Antibody swaps against a DUF4911 domain-containing protein

A tryptophan, flanked by an arginine in the same helix, marks the binding site on this DUF4911 domain-containing protein from Caldilineaceae. The binder is an antibody Fv. All structures and binding effects here are computed, not measured.

Target: MSQGLNCRILVKQHLSDRWAEWFGGLHVQNLPTGEALLFGTVPDHAALYGVLTHMRDLDVQILSVDAIPVDLPEPHADLPAATAGR

Starting antibody: VH: EVQLVESGGGLVQPGGSLRLSCAASGYSIRDYIMNWVRQAPGKGLEWVGMIVPALGQTRYNQKFKDRFTISVDKSKNTLYLQMNSLRAEDTAVYYCAREDDSLSIDTRFYWGQGTLVTVSS VL: DIQMTQSPSSLSASVGDRVTITCRASKTIKSYLAWYQQKPGKAPKLLIYSASSLESGVPSRFSGSGSGTDFTLTISSLQPEDFATYYCQQDYSDPLTFGQGTKVEIK

Predicted starting complex, target first:
Amino acid sequence: MSQGLNCRILVKQHLSDRWAEWFGGLHVQNLPTGEALLFGTVPDHAALYGVLTHMRDLDVQILSVDAIPVDLPEPHADLPAATAGR
Amino acid sequence: EVQLVESGGGLVQPGGSLRLSCAASGYSIRDYIMNWVRQAPGKGLEWVGMIVPALGQTRYNQKFKDRFTISVDKSKNTLYLQMNSLRAEDTAVYYCAREDDSLSIDTRFYWGQGTLVTVSS
Amino acid sequence: DIQMTQSPSSLSASVGDRVTITCRASKTIKSYLAWYQQKPGKAPKLLIYSASSLESGVPSRFSGSGSGTDFTLTISSLQPEDFATYYCQQDYSDPLTFGQGTKVEIK
């Protein structure tokens, strides 16, 4: 019944796993090029706005946001395990 | 130029309370995650907790939850640790620390000089 | 909580020796590990962050390696100023935790 959002958010910097809960429980993949991709499902638009507000308040530079409504949260395809810091 | 100066340590009896201060200079405290870490005499380091001033959020080592409270006064550029119901085991040097490169996988601490708290009858 | 166990608890070595200190985490912390040096009466000083990255201003005789659960700090040629206690610290998850320390004494 509830409608969630499947989100993909690209940010300018790598992010530590330590802070994942601040970003809506989204999975974090740190890319070799220096960006981070946050992806997964949040329960509603308010949750998405909360993540974006946290990013703004913490000066995390958002490069793109893509969000698609879904009727039920879907398991997203698991990405390869991120290499621990570099 | 960046300096963190802790103060407010001293002798206190068991069951007492004490508030520690960490005066920051050379930067704005609201822009960095701030931590408290303690070290009992002759012992290792123990994380007490932290505050994210931009979000007003704190996290604590569960060992100290409900006895210790971390806060900031942004207008005074000062971090505080309120310690209540003190016990002999709380005797330690207390350090404040700024997280440089907060949120990143490369984060690291910049430490103050510490202030000694002694809990003894 | 993630427990950090250092070995050895103390060691004595001569100037010029290669010194190795190990740190084991009770569960994977990827490379979220820092090494600190602390001299008596002083605050800890960062040496290594992200398991292997050397902090600016730290002599190149210090190096770090490892990932997952097993980590090593190496001093390739011990100097008199390296008398200190060394701590590892994980920053993978809260509460942040430190190893119990390794005291390095110069013979």

Numbering is sequential along each chain. Antibody residues carry VH or VL, and all others belong to the target. Each mutant is built on and compared with the baseline, the best design so far.

1. VH Ile33 rests on Trp19, while VH Leu103 touches Trp19, Trp22 and Leu58 and shares a backbone hydrogen bond with Ser16. What is the expected outcome of VH p.Ile33Val with VH p.Leu103Gly? Probably greatly diminished binding. No reliable pose emerges, but both swaps remove hydrophobic bulk, which may leave the tryptophans poorly covered.

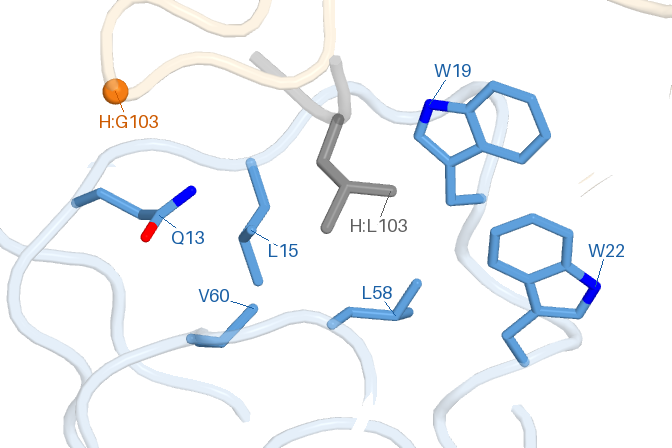
VH p.Leu103Gly overlaid on the baseline pose near Trp19, Trp22 and Leu58, with the old residue gray, the new orange and the target blue. The close-ups each come from a single predicted structure, whose polar contacts are dashed; the text follows the consensus of the predictions, so the two can differ.

2. VH Leu103 covers that hydrophobic patch, whereas VL Ser53 has no consistent contact. Is VH p.Leu103Glu with VL p.Ser53Asn predicted to bind more strongly? No, it appears to bind far more weakly. The pose is uncertain, but burying a carboxylate among nonpolar residues is a likely cost.

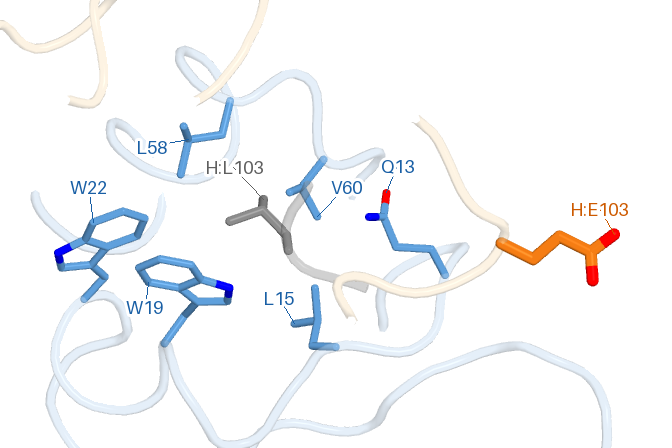
VH p.Leu103Glu overlaid on the baseline pose near Trp19, Trp22 and Leu58.

3. VH Glu99 forms a salt bridge with Arg18, and VL Leu96 lies against the same arginine. Should VH p.Glu99Gly with VL p.Leu96Asp go into affinity maturation? No; the pair is predicted to undermine binding. The complex cannot be modelled confidently; the new aspartate presumably fails to replace the bridge and the packing.

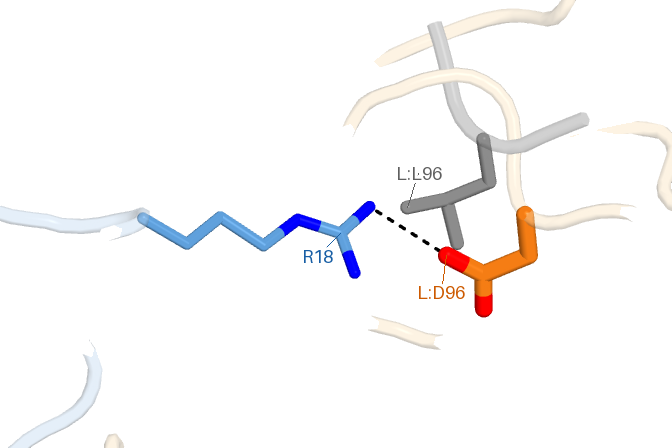
VL p.Leu96Asp beside Arg18.

4. VH Ile105 touches Ser16, while VL Tyr32 covers Ser16 and Asp17, hydrogen-bonding to the latter's side chain and backbone. What is expected of VH p.Ile105Lys with VL p.Tyr32Phe? Probably diminished binding. There is no dependable pose, though phenylalanine lacks the bonding hydroxyl and lysine may pack less well than isoleucine.

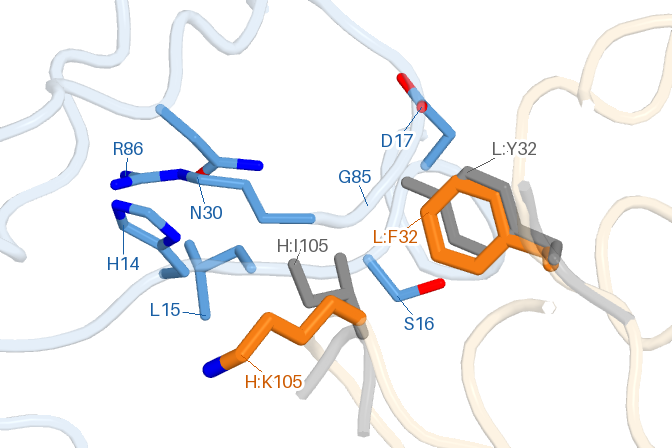
VL p.Tyr32Phe and VH p.Ile105Lys overlaid on the baseline pose near Leu15, Ser16 and Asp17.

5. VH Ile33 contacts Trp19, and VL Asp94 pairs with Arg18. Is VH p.Ile33Asn with VL p.Asp94Arg predicted to bind more strongly? No, it appears much weaker. Its placement is unresolved, but a polar group against tryptophan and a positive charge beside Arg18 could both hurt.

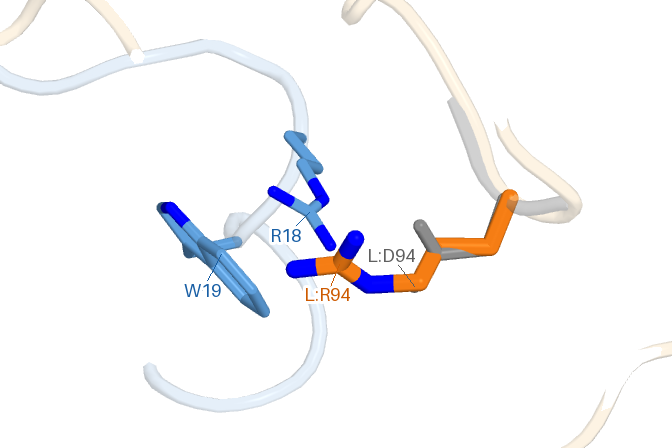
VL p.Asp94Arg overlaid on the baseline pose near Arg18 and Trp19.

6. VL Tyr92 leans on Asp17, near the bridge from VL Asp94 to Arg18. Should VL p.Tyr92Arg with VL p.Asp94Ser go forward? Optional; predicted binding seems unaffected, and the baseline stays. VL Arg92 makes a salt bridge with Asp17 and a backbone hydrogen bond with Arg18, while VL Ser94 has no lasting contact. One bridge may offset the loss of the other.

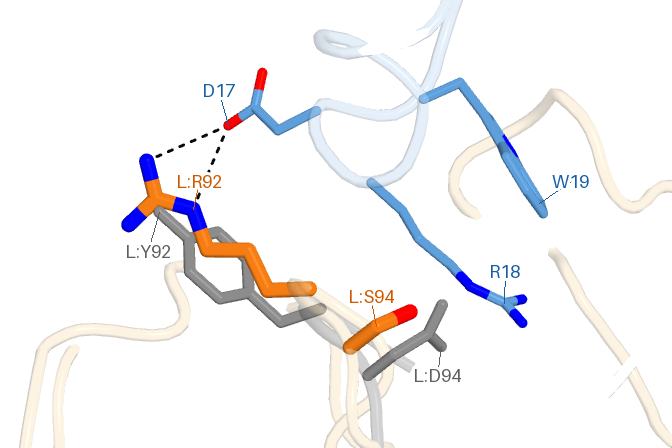
VL p.Tyr92Arg and VL p.Asp94Ser with Asp17, Arg18 and Trp19.

7. VL Tyr32 hydrogen-bonds to Asp17, and VL Asp94 bridges to Arg18. What is the expected outcome of VL p.Tyr32Lys with VL p.Asp94Tyr? Probably reduced binding. No trustworthy pose shows why, but lysine's charge may be a poor substitute for the tyrosine's ring and hydroxyl.

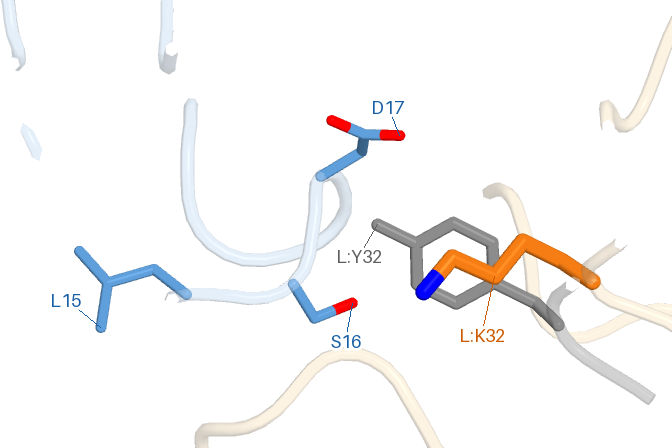
VL p.Tyr32Lys with Leu15, Ser16 and Asp17.

8. VH Ile33 sits against Trp19, while VH Thr107 has no regular partner. Is VH p.Ile33Val with VH p.Thr107Phe predicted to bind more strongly? Yes, it appears to, and it becomes the baseline. VH Val33 still meets Trp19, and VH Phe107 grazes Arg18. VH Val52 and VH Ser102 gain contacts with Trp19, although VH Met50 loses its own. A better fit around the tryptophan may be responsible, but neither swap is isolated. Valine's presence here suggests that glycine was the main problem in mutant 1.

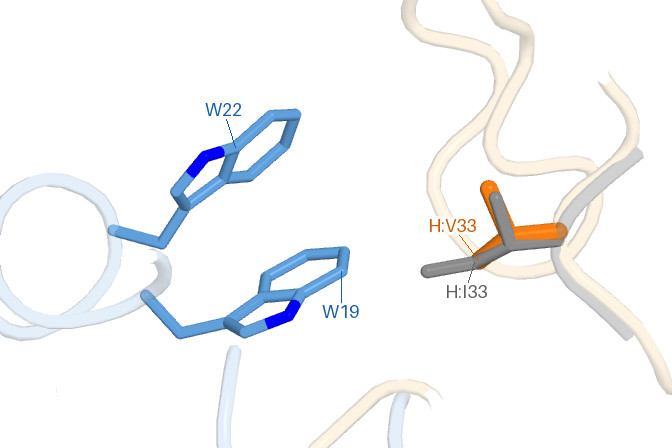
VH p.Ile33Val with Trp19 and Trp22.

9. VL Ser93 brushes Arg18, and VL Leu96 presses against it. Should VL p.Ser93Pro with VL p.Leu96Ile go into affinity maturation? No; the pair seems to lower predicted binding. The proline has no stable contact, the isoleucine only skims Arg18, and VL Tyr92 loses its backbone hydrogen bond to that arginine. The loop may now fit it less closely.

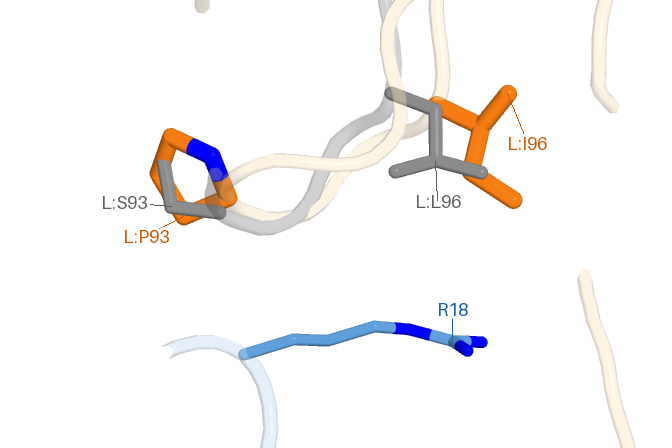
VL p.Leu96Ile and VL p.Ser93Pro beside Arg18.

10. VH Ser102 meets Trp19 through packing and a backbone hydrogen bond, and VL Asp94 holds Arg18 in a salt bridge. What is expected of VH p.Ser102His with VL p.Asp94Asn? Probably improved binding, so both join the baseline. The histidine lies against Leu58 and hydrogen-bonds to its backbone, while the asparagine hydrogen-bonds to Arg18. The pair plausibly adds an anchor without releasing the arginine.

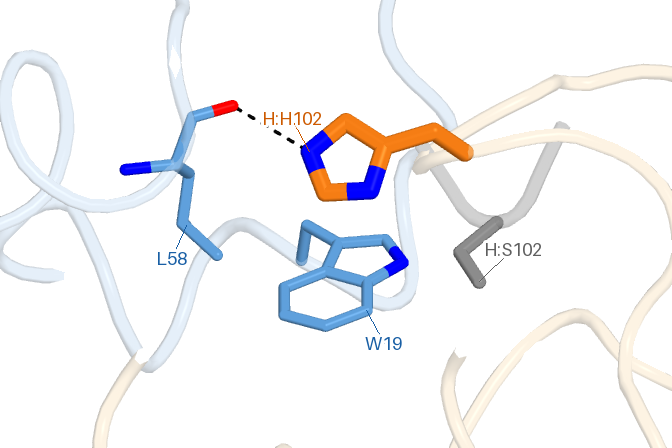
VH p.Ser102His with Trp19 and Leu58.

11. VH Met50 touches Trp19 in this baseline, and VL Asp91 lightly contacts Ser16 and Arg18. Is VH p.Met50Tyr with VL p.Asp91Gln predicted to bind more strongly? No, it appears far weaker. The tyrosine still meets Trp19 and the glutamine grazes Arg18, but VL Tyr92 loses its backbone bond to Arg18. Crowding by the ring or loss of negative charge could be responsible.

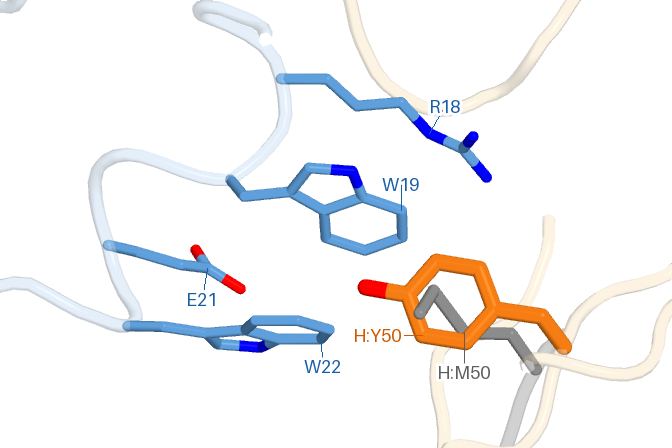
VH p.Met50Tyr with Arg18, Trp19, Glu21 and Trp22.

12. VH Ala54 just reaches Asp57 and Leu58, while VH Gln57 hydrogen-bonds to Trp22 and His54. Should VH p.Ala54Lys with VH p.Gln57Glu go forward? Yes; the pair is predicted to boost binding and enters the baseline. The lysine lies along Leu58 and forms a salt bridge with Asp59, and the glutamate keeps both hydrogen bonds. The added bridge is a plausible reason, though either swap may contribute.

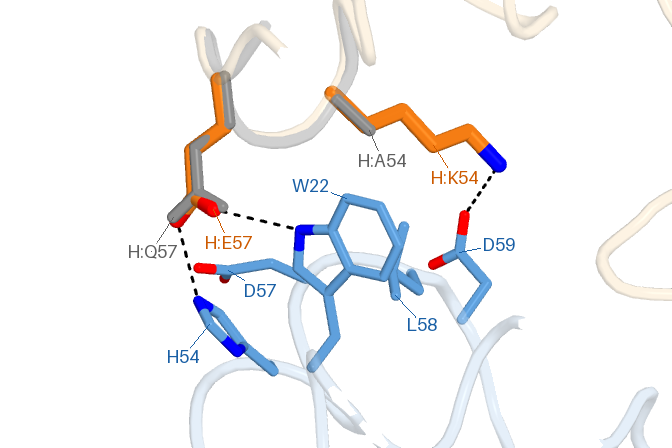
VH p.Gln57Glu and VH p.Ala54Lys with Trp22, His54, Asp57, Leu58 and Asp59.

13. VH Arg59 bridges to Glu21 and rests on Trp22, while VL Ser93 skims Arg18. What is the expected outcome of VH p.Arg59His with VL p.Ser93Tyr? Probably sharply diminished binding. The histidine offers Glu21 only a hydrogen bond, the tyrosine meets Asp17, and VH Leu55 slips off Trp22. Losing the bridge and the tryptophan packing may outweigh the new contacts.

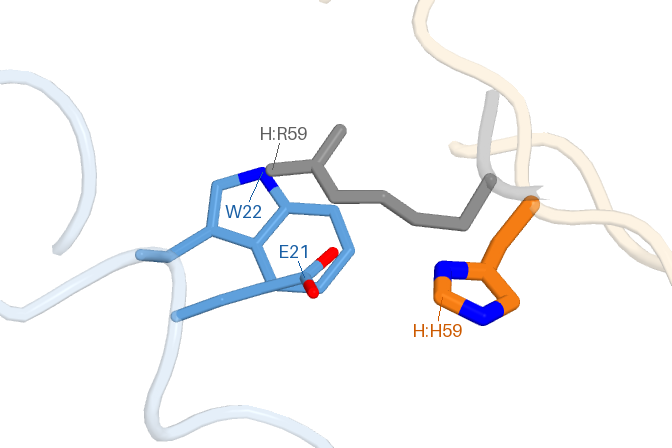
VH p.Arg59His with Glu21 and Trp22.

14. VL Asp91 grazes Ser16 and Arg18, and VL Asn94 hydrogen-bonds to Arg18. Is VL p.Asp91Lys with VL p.Asn94Asp predicted to bind more strongly? No, it appears to bind more weakly. VL Asp94 regains its salt bridge, but the lysine brings a like charge to the edge of Arg18, and VH Val33 and VH Val52 lose their packing against Trp19. Repulsion may be shifting the interface.

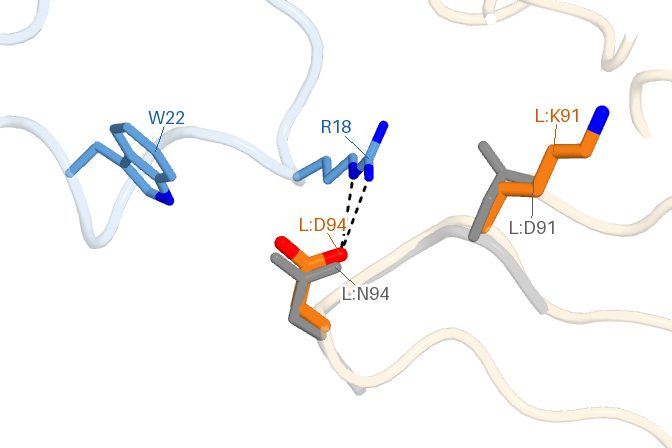
VL p.Asn94Asp and VL p.Asp91Lys near Arg18 and Trp22, with the baseline overlaid on the mutant's pose.

15. VH Glu99 pairs with the charge of Arg18, which VH Phe107 only brushes. Should VH p.Glu99Tyr with VH p.Phe107Trp go into affinity maturation? No; the pair is predicted to undermine binding severely. No convincing pose is found, but the salt bridge cannot survive, and two larger side chains may crowd the arginine.

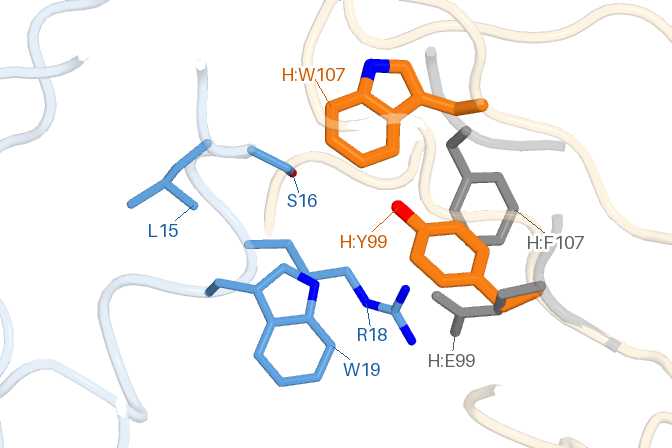
VH p.Glu99Tyr and VH p.Phe107Trp overlaid on the baseline pose near Ser16, Arg18 and Trp19.

16. VH Arg59 engages Glu21 and Trp22, and VL Asp91 sits at the fringe of Ser16 and Arg18. What is expected of VH p.Arg59Gln with VL p.Asp91Arg? Probably much weaker binding. The glutamine keeps Trp22 but trades the Glu21 salt bridge for a hydrogen bond, while VL Arg91 grazes Ser16 and Arg18. Both swaps likely worsen the charge match.

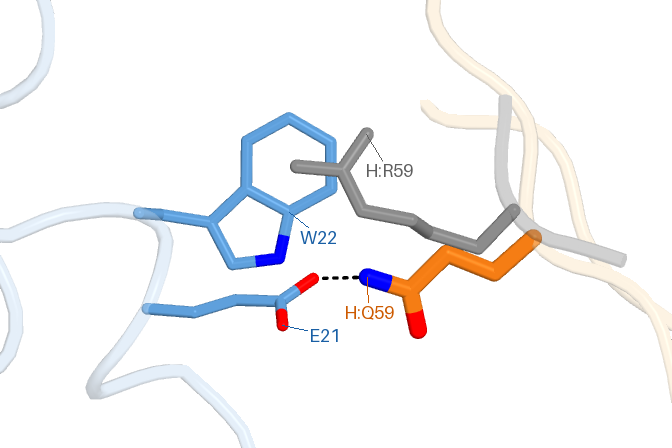
VH p.Arg59Gln with Glu21 and Trp22.

The best design is mutant 12, with a confidently modelled interface and far better predicted binding than the start. It carries VH p.Ile33Val, VH p.Ala54Lys, VH p.Gln57Glu, VH p.Ser102His, VH p.Thr107Phe and VL p.Asp94Asn.

Final antibody: VH: EVQLVESGGGLVQPGGSLRLSCAASGYSIRDYVMNWVRQAPGKGLEWVGMIVPKLGETRYNQKFKDRFTISVDKSKNTLYLQMNSLRAEDTAVYYCAREDDHLSIDFRFYWGQGTLVTVSS VL: DIQMTQSPSSLSASVGDRVTITCRASKTIKSYLAWYQQKPGKAPKLLIYSASSLESGVPSRFSGSGSGTDFTLTISSLQPEDFATYYCQQDYSNPLTFGQGTKVEIK

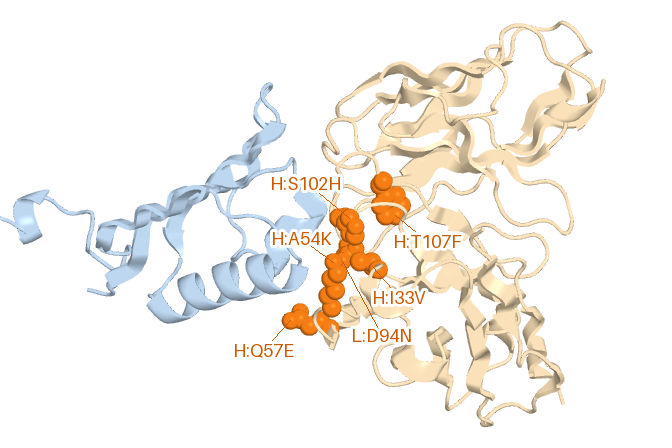
The final complex, with the target pale blue, the antibody pale orange and side chains that differ from the start as orange spheres.

Because the swaps came in pairs, single-position preferences are inferences. The predictions favor aliphatic cover for Trp19, Trp22 and Leu58, supplied by VH Leu103 together with VH Val33, VH Met50, VH Val52 and VH Leu55. Around Arg18 they favor acidic VH Glu99 and VL Asp91, nonpolar VL Leu96 and a backbone bond from VL Tyr92, while a neutral hydrogen-bonding side chain suffices at VL 94.

At the rim, they favor complementary polar partners: VL Tyr32 and VL Lys30 for Asp17, VH Arg59 for Glu21, VH Lys54 for Asp59, and VH Glu57 for Trp22 and His54. They disfavor designs that strip or charge the side chain at VH 103, give up the salt bridges at VH 59 or VH 99, or put positive charge beside Arg18 at VL 91 or VL 94.